# A minibinder on the surface of cytidine deaminase

The binder covers a patch of cytidine deaminase from Aurantimonas sp. Leaf443 where a strand bearing leucine and phenylalanine side chains lies among helices, an acidic loop and a glycine-rich turn. It is an 85-residue minibinder that meets this surface with two helices.

Target sequence: MIDDKDRTHLERCVELASDALASGHEPFGSVLVSKDGDVLFEAFNEVGGGDATRHPEFAIARWAAQTLQPDDRAAATVYTSGEHCPMCSAAHAWAGLGRIVYASSSSQLTQWLAELGVAPSPVRPLPINEVAPGVPVDGPVADLAERVRDLHRRKRA

Starting binder sequence: SDRDPNGLTPAERRRRRAERIEFLERVLKGQIKQYAAKLRLLRRLEAAGDDSDDTQQWRRALKRELAPNARFIAKTRRKLAEARR

Here is the predicted structure of the unmutated complex.
Amino acid sequence: MIDDKDRTHLERCVELASDALASGHEPFGSVLVSKDGDVLFEAFNEVGGGDATRHPEFAIARWAAQTLQPDDRAAATVYTSGEHCPMCSAAHAWAGLGRIVYASSSSQLTQWLAELGVAPSPVRPLPINEVAPGVPVDGPVADLAERVRDLHRRKRA
Amino acid sequence: SDRDPNGLTPAERRRRRAERIEFLERVLKGQIKQYAAKLRLLRRLEAAGDDSDDTQQWRRALKRELAPNARFIAKTRRKLAEARR
């Protein structure tokens, strides 16, 4: 149930992922949107600087917990270029954030990285709902996932 | 009827406007706080003079974040001004 507004935000996430790549980081980007449609916070991956926990989804969860009232967090949507990892899924749920919409899935990323010869992660690539079963989730979006795949290829080129 | 085209009474319109203003004020404060925190961290890393690859990448990341964060603060200020009209 991904509409045109959702797609617009996902396209922004892909742009942020491209910015992360340009800065020497893994190509991930995420956006926090209020119930009224305001973009409140944007983040991209910052792990290229040696801190592997600097995921955009995690930054969003921490910022939202520190800034927004509980009802505003529950009514907000997080858009992301790639499905939340287990760390980010847990943070999202504990922050009481609402819906997640992703352009590309964890299973897609797992397959892409294997094809590129990247060593397996120390963390199981569990889907969001295996970590946080109550979170509403939509995705992937095929054409946007293809754009994200290209960014991962370019990172390893 | 007191309702506008959106089905809201004058009292409902005033309350929604006040709620939106308060919400945007919280958001703006949070955005400014995050910007200031990143700037302070960048200044500390620059002052330390650590030339390790990890620290250099960290400084570059912080620098790249400052301009987008400033633009985001500016967008929120414009929305707040619009809500106050």

All structures and binding effects here are computed, not measured. Substitutions are always in the binder, and each trial starts from the best design so far.

## Along the strand and its flanking loops

Trial 1 changes phenylalanine 23 to tryptophan, lysine 38 to arginine and lysine 79 to arginine. Phe23 rests against target Ser34, Leu40 and Asp72, while the lysines form salt bridges with target Glu46 and Asp38, respectively. The variant shows greatly reduced predicted binding. The binder shifts, Trp23 hydrogen-bonds to target Asp72 but leaves Leu40, and Arg38 trades its salt bridge for a backbone hydrogen bond. The larger ring may fit poorly, though its effect is not isolated.

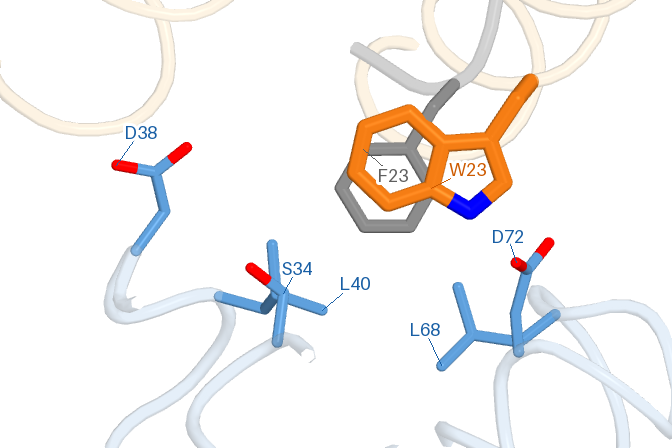
Phenylalanine 23 to tryptophan, with the old side chain gray, the new one orange and target residues, including Ser34, Leu40 and Asp72, blue. In every panel, a dashed line is a polar contact in that particular model; the discussion ignores those that don't recur across predictions.

Trial 2 changes the same phenylalanine 23 to glutamine, and aspartate 54, which lies against target Gly49, to lysine. With these substitutions, binding is expected to weaken sharply. The pose moves, Gln23 keeps only target Asp72, and Lys54 grazes target Gly48. Binder Val27 also leaves target Leu40, so lost hydrophobic packing is a plausible cause.

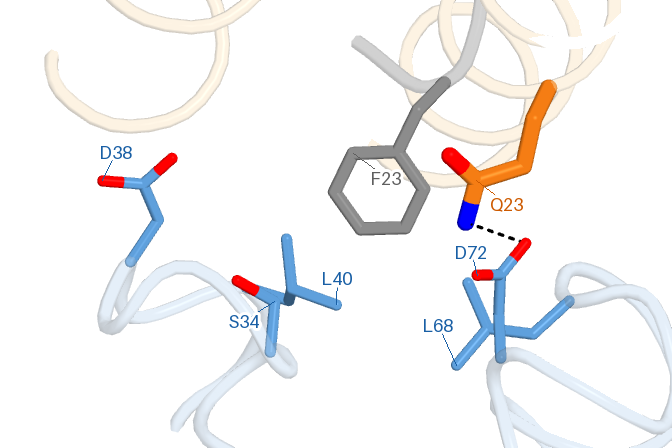
Phenylalanine 23 to glutamine, beside target Ser34, Leu40 and Asp72.

Trial 3 changes arginine 26 to aspartate, aspartate 54 to glutamate and lysine 79 to arginine. The old residues touch target Gln69, Gly49 and Asp38, respectively. If these changes are made, the binder is predicted to bind far worse. Asp26 and Glu54 only brush the target, while Arg79 keeps the salt bridge, so the loosened contacts may be responsible.

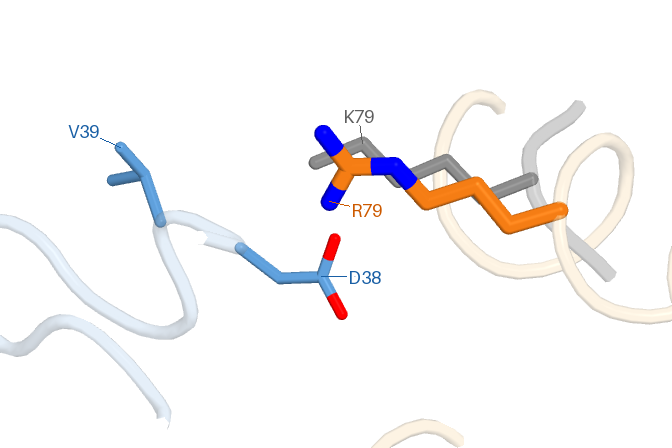
Lysine 79 to arginine, beside target Asp38 and Val39.

Trial 4 changes leucine 24 to alanine, glutamine 34 to glutamate and arginine 64 to proline. Leu24 grazes target Asp38, Gln34 rests on target Phe41, and Arg64 hydrogen-bonds to target Ser23. Predicted binding roughly parallels that of the best design so far, and the changes are not kept. Glu34 holds its contact, but Ala24 and Pro64 have no lasting ones, and binder Arg20 and Lys38 lose their salt bridges. The contacts do not explain why this costs so little.

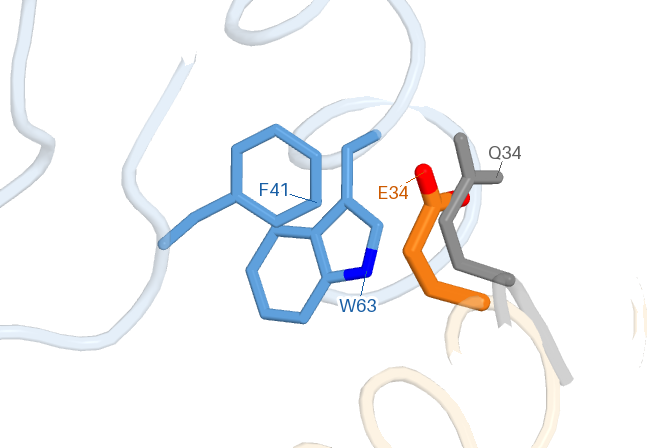
Glutamine 34 to glutamate, beside target Phe41 and Trp63.

Trial 5 changes phenylalanine 23 to histidine at the contact with target Leu40, and glutamine 57, which skims target Gly48 and Gly49, to aspartate. The variant shows much weaker computed binding. Asp57 reaches target Ser23, and His23 hydrogen-bonds to target Asp72 but gives up Ser34 and Leu40. A polar bond seems a poor replacement for the phenyl ring's packing.

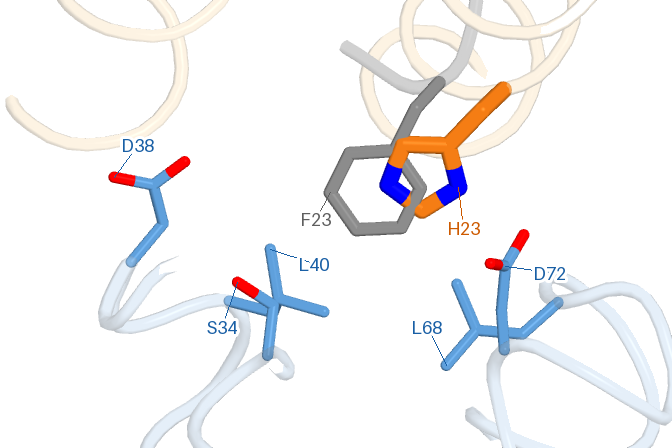
Phenylalanine 23 to histidine, beside target Ser34, Leu40 and Asp72.

Trial 6 changes valine 27 to glutamine, glutamate 65 to aspartate and lysine 79 to arginine. The old residues meet target Leu40, Glu46 and Asp38, respectively. When these are applied, binding is expected to weaken greatly. The binder cannot be placed reliably, so its new contacts are unknown. Burying a polar amide beside a leucine is one possible cost.

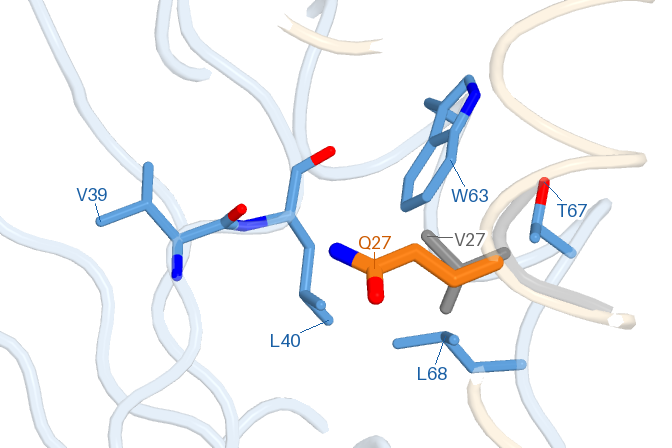
Valine 27 to glutamine, overlaid on the earlier design's pose, beside target Leu40, Trp63 and Leu68.

## The second helix, from the glycine-rich turn to the strand

Trial 7, still working from the starting design, changes glutamine 57 to asparagine and phenylalanine 72 to methionine. Gln57 skims the glycine-rich turn, and Phe72 lies on target Val39 and Glu42. With both made, the binder is predicted to bind better, and this becomes the best design so far. Asn57 nestles against target Gly24, His25 and Gly48, hydrogen-bonding to both glycine backbones, while Met72 covers target Val39, Leu40 and Phe41. A short amide probably suits the backbone that glycines leave accessible, but either substitution could supply the gain.

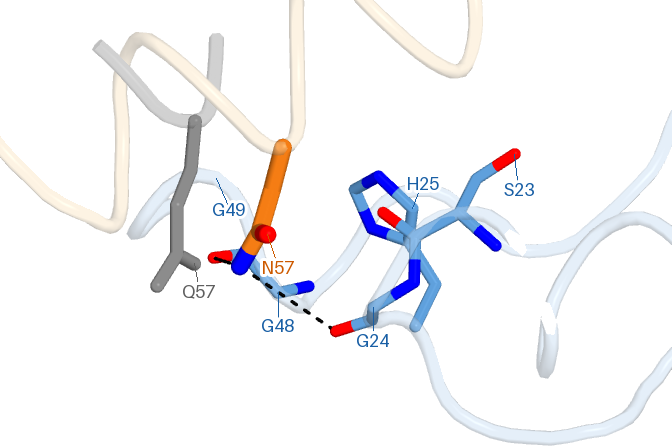
Glutamine 57 to asparagine, beside target Gly24, His25 and Gly48.

Trial 8 changes tryptophan 58 to tyrosine, glutamate 65 to glutamine and methionine 72 to isoleucine. Trp58 leans on target Arg54, Glu65 touches target Phe44 near the like-charged Glu46, and Met72 lies along the strand. The variant outperforms the best design so far in predicted binding, and all three substitutions carry forward. Tyr58 keeps its partner, Gln65 hydrogen-bonds to target Glu46, and Ile72 sits on target Val39 and Glu42. Replacing charge repulsion with a hydrogen bond plausibly helps, although the credit cannot be divided.

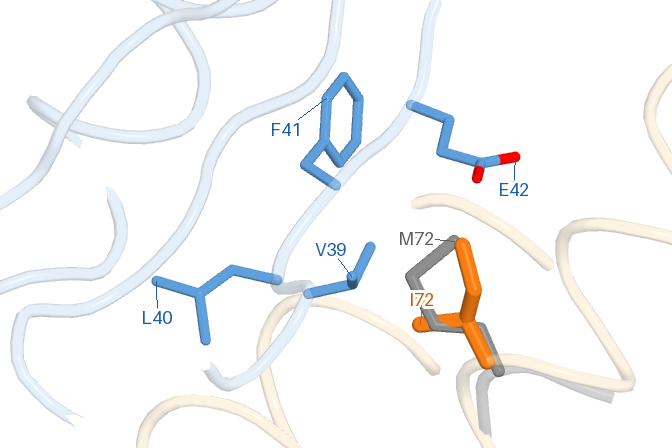
Methionine 72 to isoleucine, beside target Val39 through Glu42.

Trial 9 changes proline 5 to alanine, lysine 38 to arginine and isoleucine 72 to methionine. Of these, only Ile72 now touches the target steadily, at Val39 and Glu42. The variant shows reduced predicted binding. Ala5 makes no stable contact, Arg38 pairs with target Glu46, and Met72 exchanges target Val39 for Phe41. Binder Gln31 and Asp54 lose packing, which may outweigh the added salt bridge.

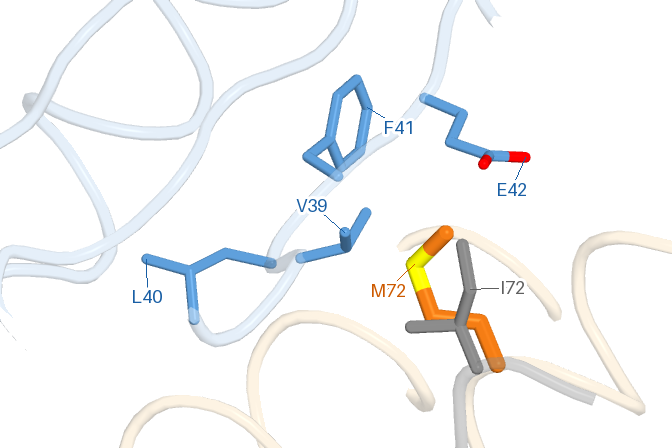
Isoleucine 72 to methionine, beside target Val39, Phe41 and Glu42.

Trial 10 changes aspartate 54, now against target Gly49 and Gly50, to histidine, and again changes the strand-facing isoleucine 72 to methionine. With this pair, binding is expected to weaken. His54 hydrogen-bonds to the backbone of target Gly48, and Met72 touches target Val39 and Leu40. Packing on target His25, Trp63 and Thr67 is lost elsewhere, suggesting that both helices sit less snugly.

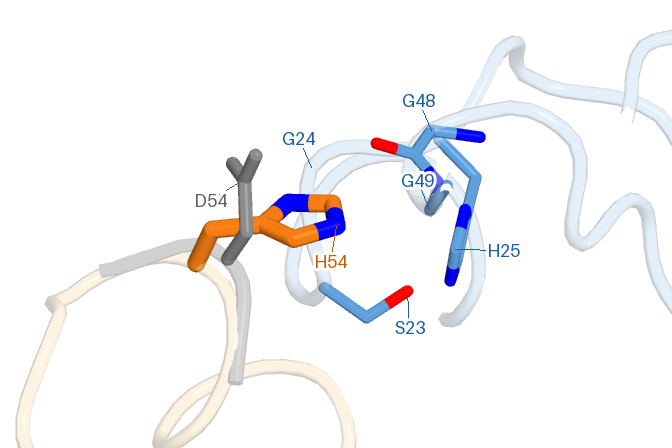
Aspartate 54 to histidine, with the old binder overlaid on the new pose, beside target His25, Gly48 and Gly49.

## Around the target's Leu40 and Trp63

Trial 11 changes arginine 20 to methionine and valine 27 to isoleucine. Arg20 forms salt bridges with target Asp36 and Asp38, and Val27 touches target Leu40. If both are replaced, the binder is predicted to bind worse. Ile27 adds target Trp63 and Leu68, but Met20 hardly reaches the acidic loop, and binder Asn57 releases target Gly48. The lost polar contacts likely outweigh the extra packing.

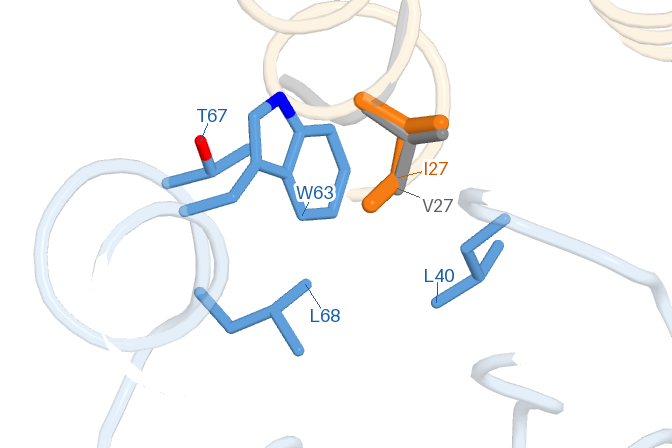
Valine 27 to isoleucine, beside target Leu40, Trp63 and Leu68.

Trial 12 changes glutamine 31 to lysine and lysine 79 to arginine. Gln31 hydrogen-bonds to the backbone of target Leu40 and touches Trp63, while Lys79 pairs with target Asp38. In modelled binding, the variant underperforms the best design so far. Both new residues preserve those contacts, so the cost may lie farther away, where binder Asp54 and Asn57 lose some hold on the target's glycines.

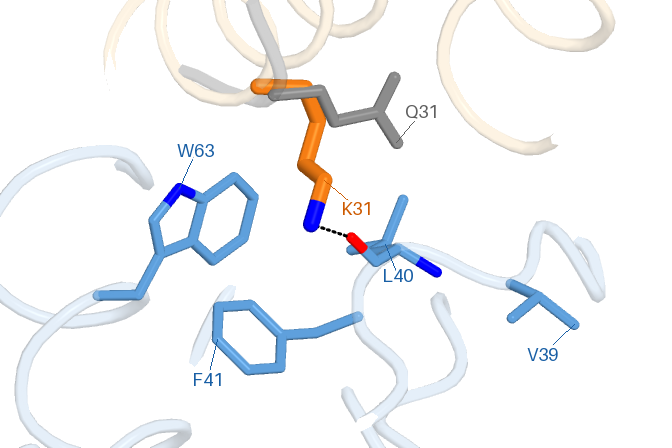
Glutamine 31 to lysine, beside target Leu40 and Trp63.

Trial 13 changes valine 27 to leucine and tyrosine 58 to glutamate. The old residues rest on target Leu40 and Arg54, respectively. The variant shows essentially unchanged predicted binding and is not kept. Leu27 adds target Trp63, Glu58 leaves target Arg54 despite their opposite charges, and binder Lys38 regains its salt bridge. Gains and losses may cancel.

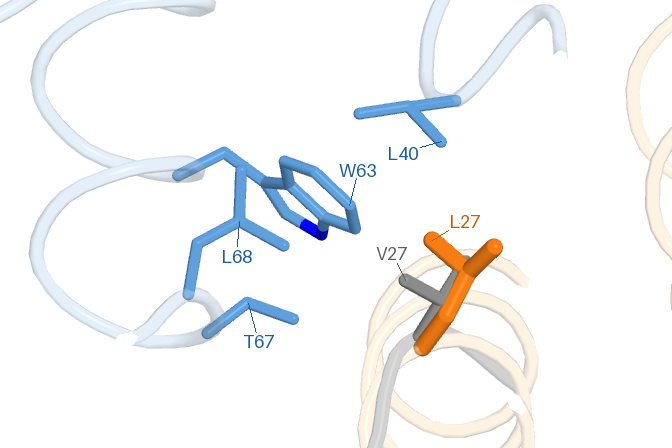
Valine 27 to leucine, beside target Leu40 and Trp63.

## The rim of the interface

Trial 14 changes arginine 60 to phenylalanine and isoleucine 72 to methionine. Arg60 hydrogen-bonds to the backbone of target Ser23, and Ile72 touches target Val39 and Glu42. When both are applied, binding is expected to weaken. Phe60 finds no steady partner, and Met72 lies on target Leu40, Phe41 and Glu42. The missing hydrogen bond and the more flexible methionine could each contribute.

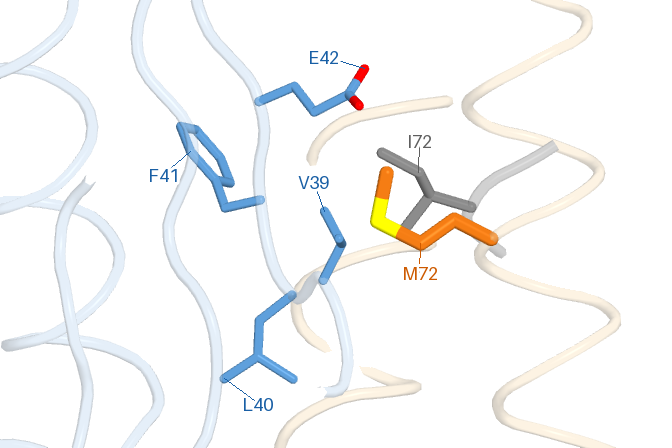
Isoleucine 72 to methionine, beside target Leu40, Phe41 and Glu42.

Trial 15 changes phenylalanine 23 to leucine and aspartate 54 to glycine. Phe23 still spans target Ser34, Leu40 and Asp72, and Asp54 rests on the glycine-rich turn. With these changes, the binder is predicted to bind far worse. Leu23 retains only target Asp72, and Gly54 loses steady contact. Hydrophobicity alone seems insufficient at binder position 23, though glycine may also destabilize the second helix.

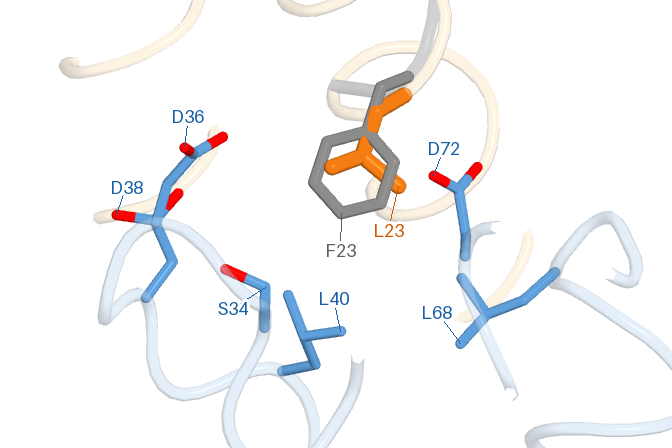
Phenylalanine 23 to leucine, beside target Ser34, Leu40 and Asp72.

Trial 16 changes aspartate 2 to glutamate, lysine 38 to arginine and aspartate 54 to histidine. Only Asp54 has steady partners, target Gly49 and Gly50. Predicted binding roughly parallels that of the best design so far, which stays in place. Glu2 finds no lasting partner, Arg38 pairs with target Glu46, and His54 keeps both glycines. The apparent tolerance of Arg38 and His54 points toward Met72 as the liability in trials 9 and 10, without proving it.

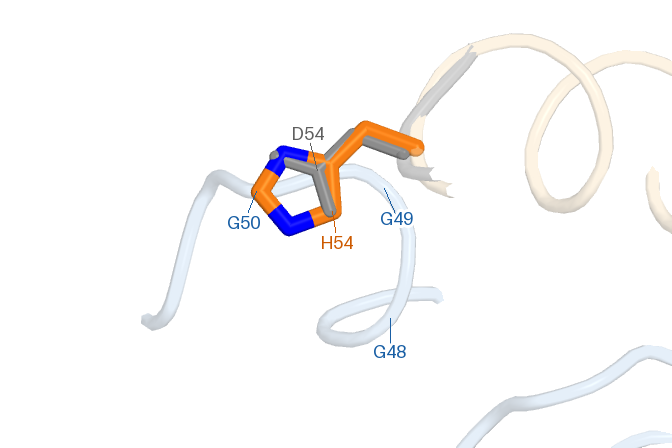
Aspartate 54 to histidine, beside target Gly48, Gly49 and Gly50.

## The whole interface

The best design overall comes from trial 8. It differs from the start by glutamine 57 to asparagine, tryptophan 58 to tyrosine, glutamate 65 to glutamine and phenylalanine 72 to isoleucine. Its predicted binding is far better than that of the start, and its interface is modelled with confidence.

Final binder sequence: SDRDPNGLTPAERRRRRAERIEFLERVLKGQIKQYAAKLRLLRRLEAAGDDSDDTQNYRRALKRQLAPNARIIAKTRRKLAEARR

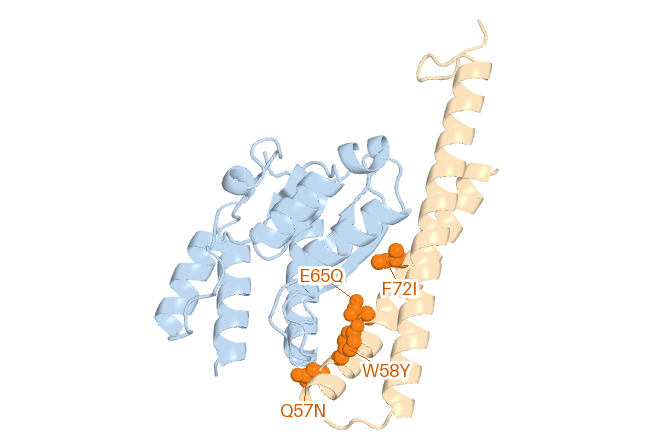
The final complex, with the target pale blue, the binder pale orange and side chains that differ from the start as orange spheres.

On the binder's first helix, the predictions favor phenylalanine at 23 and an aliphatic residue at 27 to cover target Leu40, with glutamine at 31 bonding to its backbone. They also favor positive charges facing the acidic loop, supplied by binder Arg20 and, from the second helix, Lys79.

Elsewhere on the second helix, they favor asparagine at 57 for the glycine backbones, arginine at 60 for target Ser23, a neutral amide at 65 beside target Glu46, and isoleucine at 72 against target Val39 and Glu42.

The predictions discourage replacing binder Phe23, putting a polar residue at 27, or returning to methionine at 72. Arginine at 79 likewise appears only in variants with weaker predicted binding. Because every trial combines substitutions, each of these preferences remains an inference.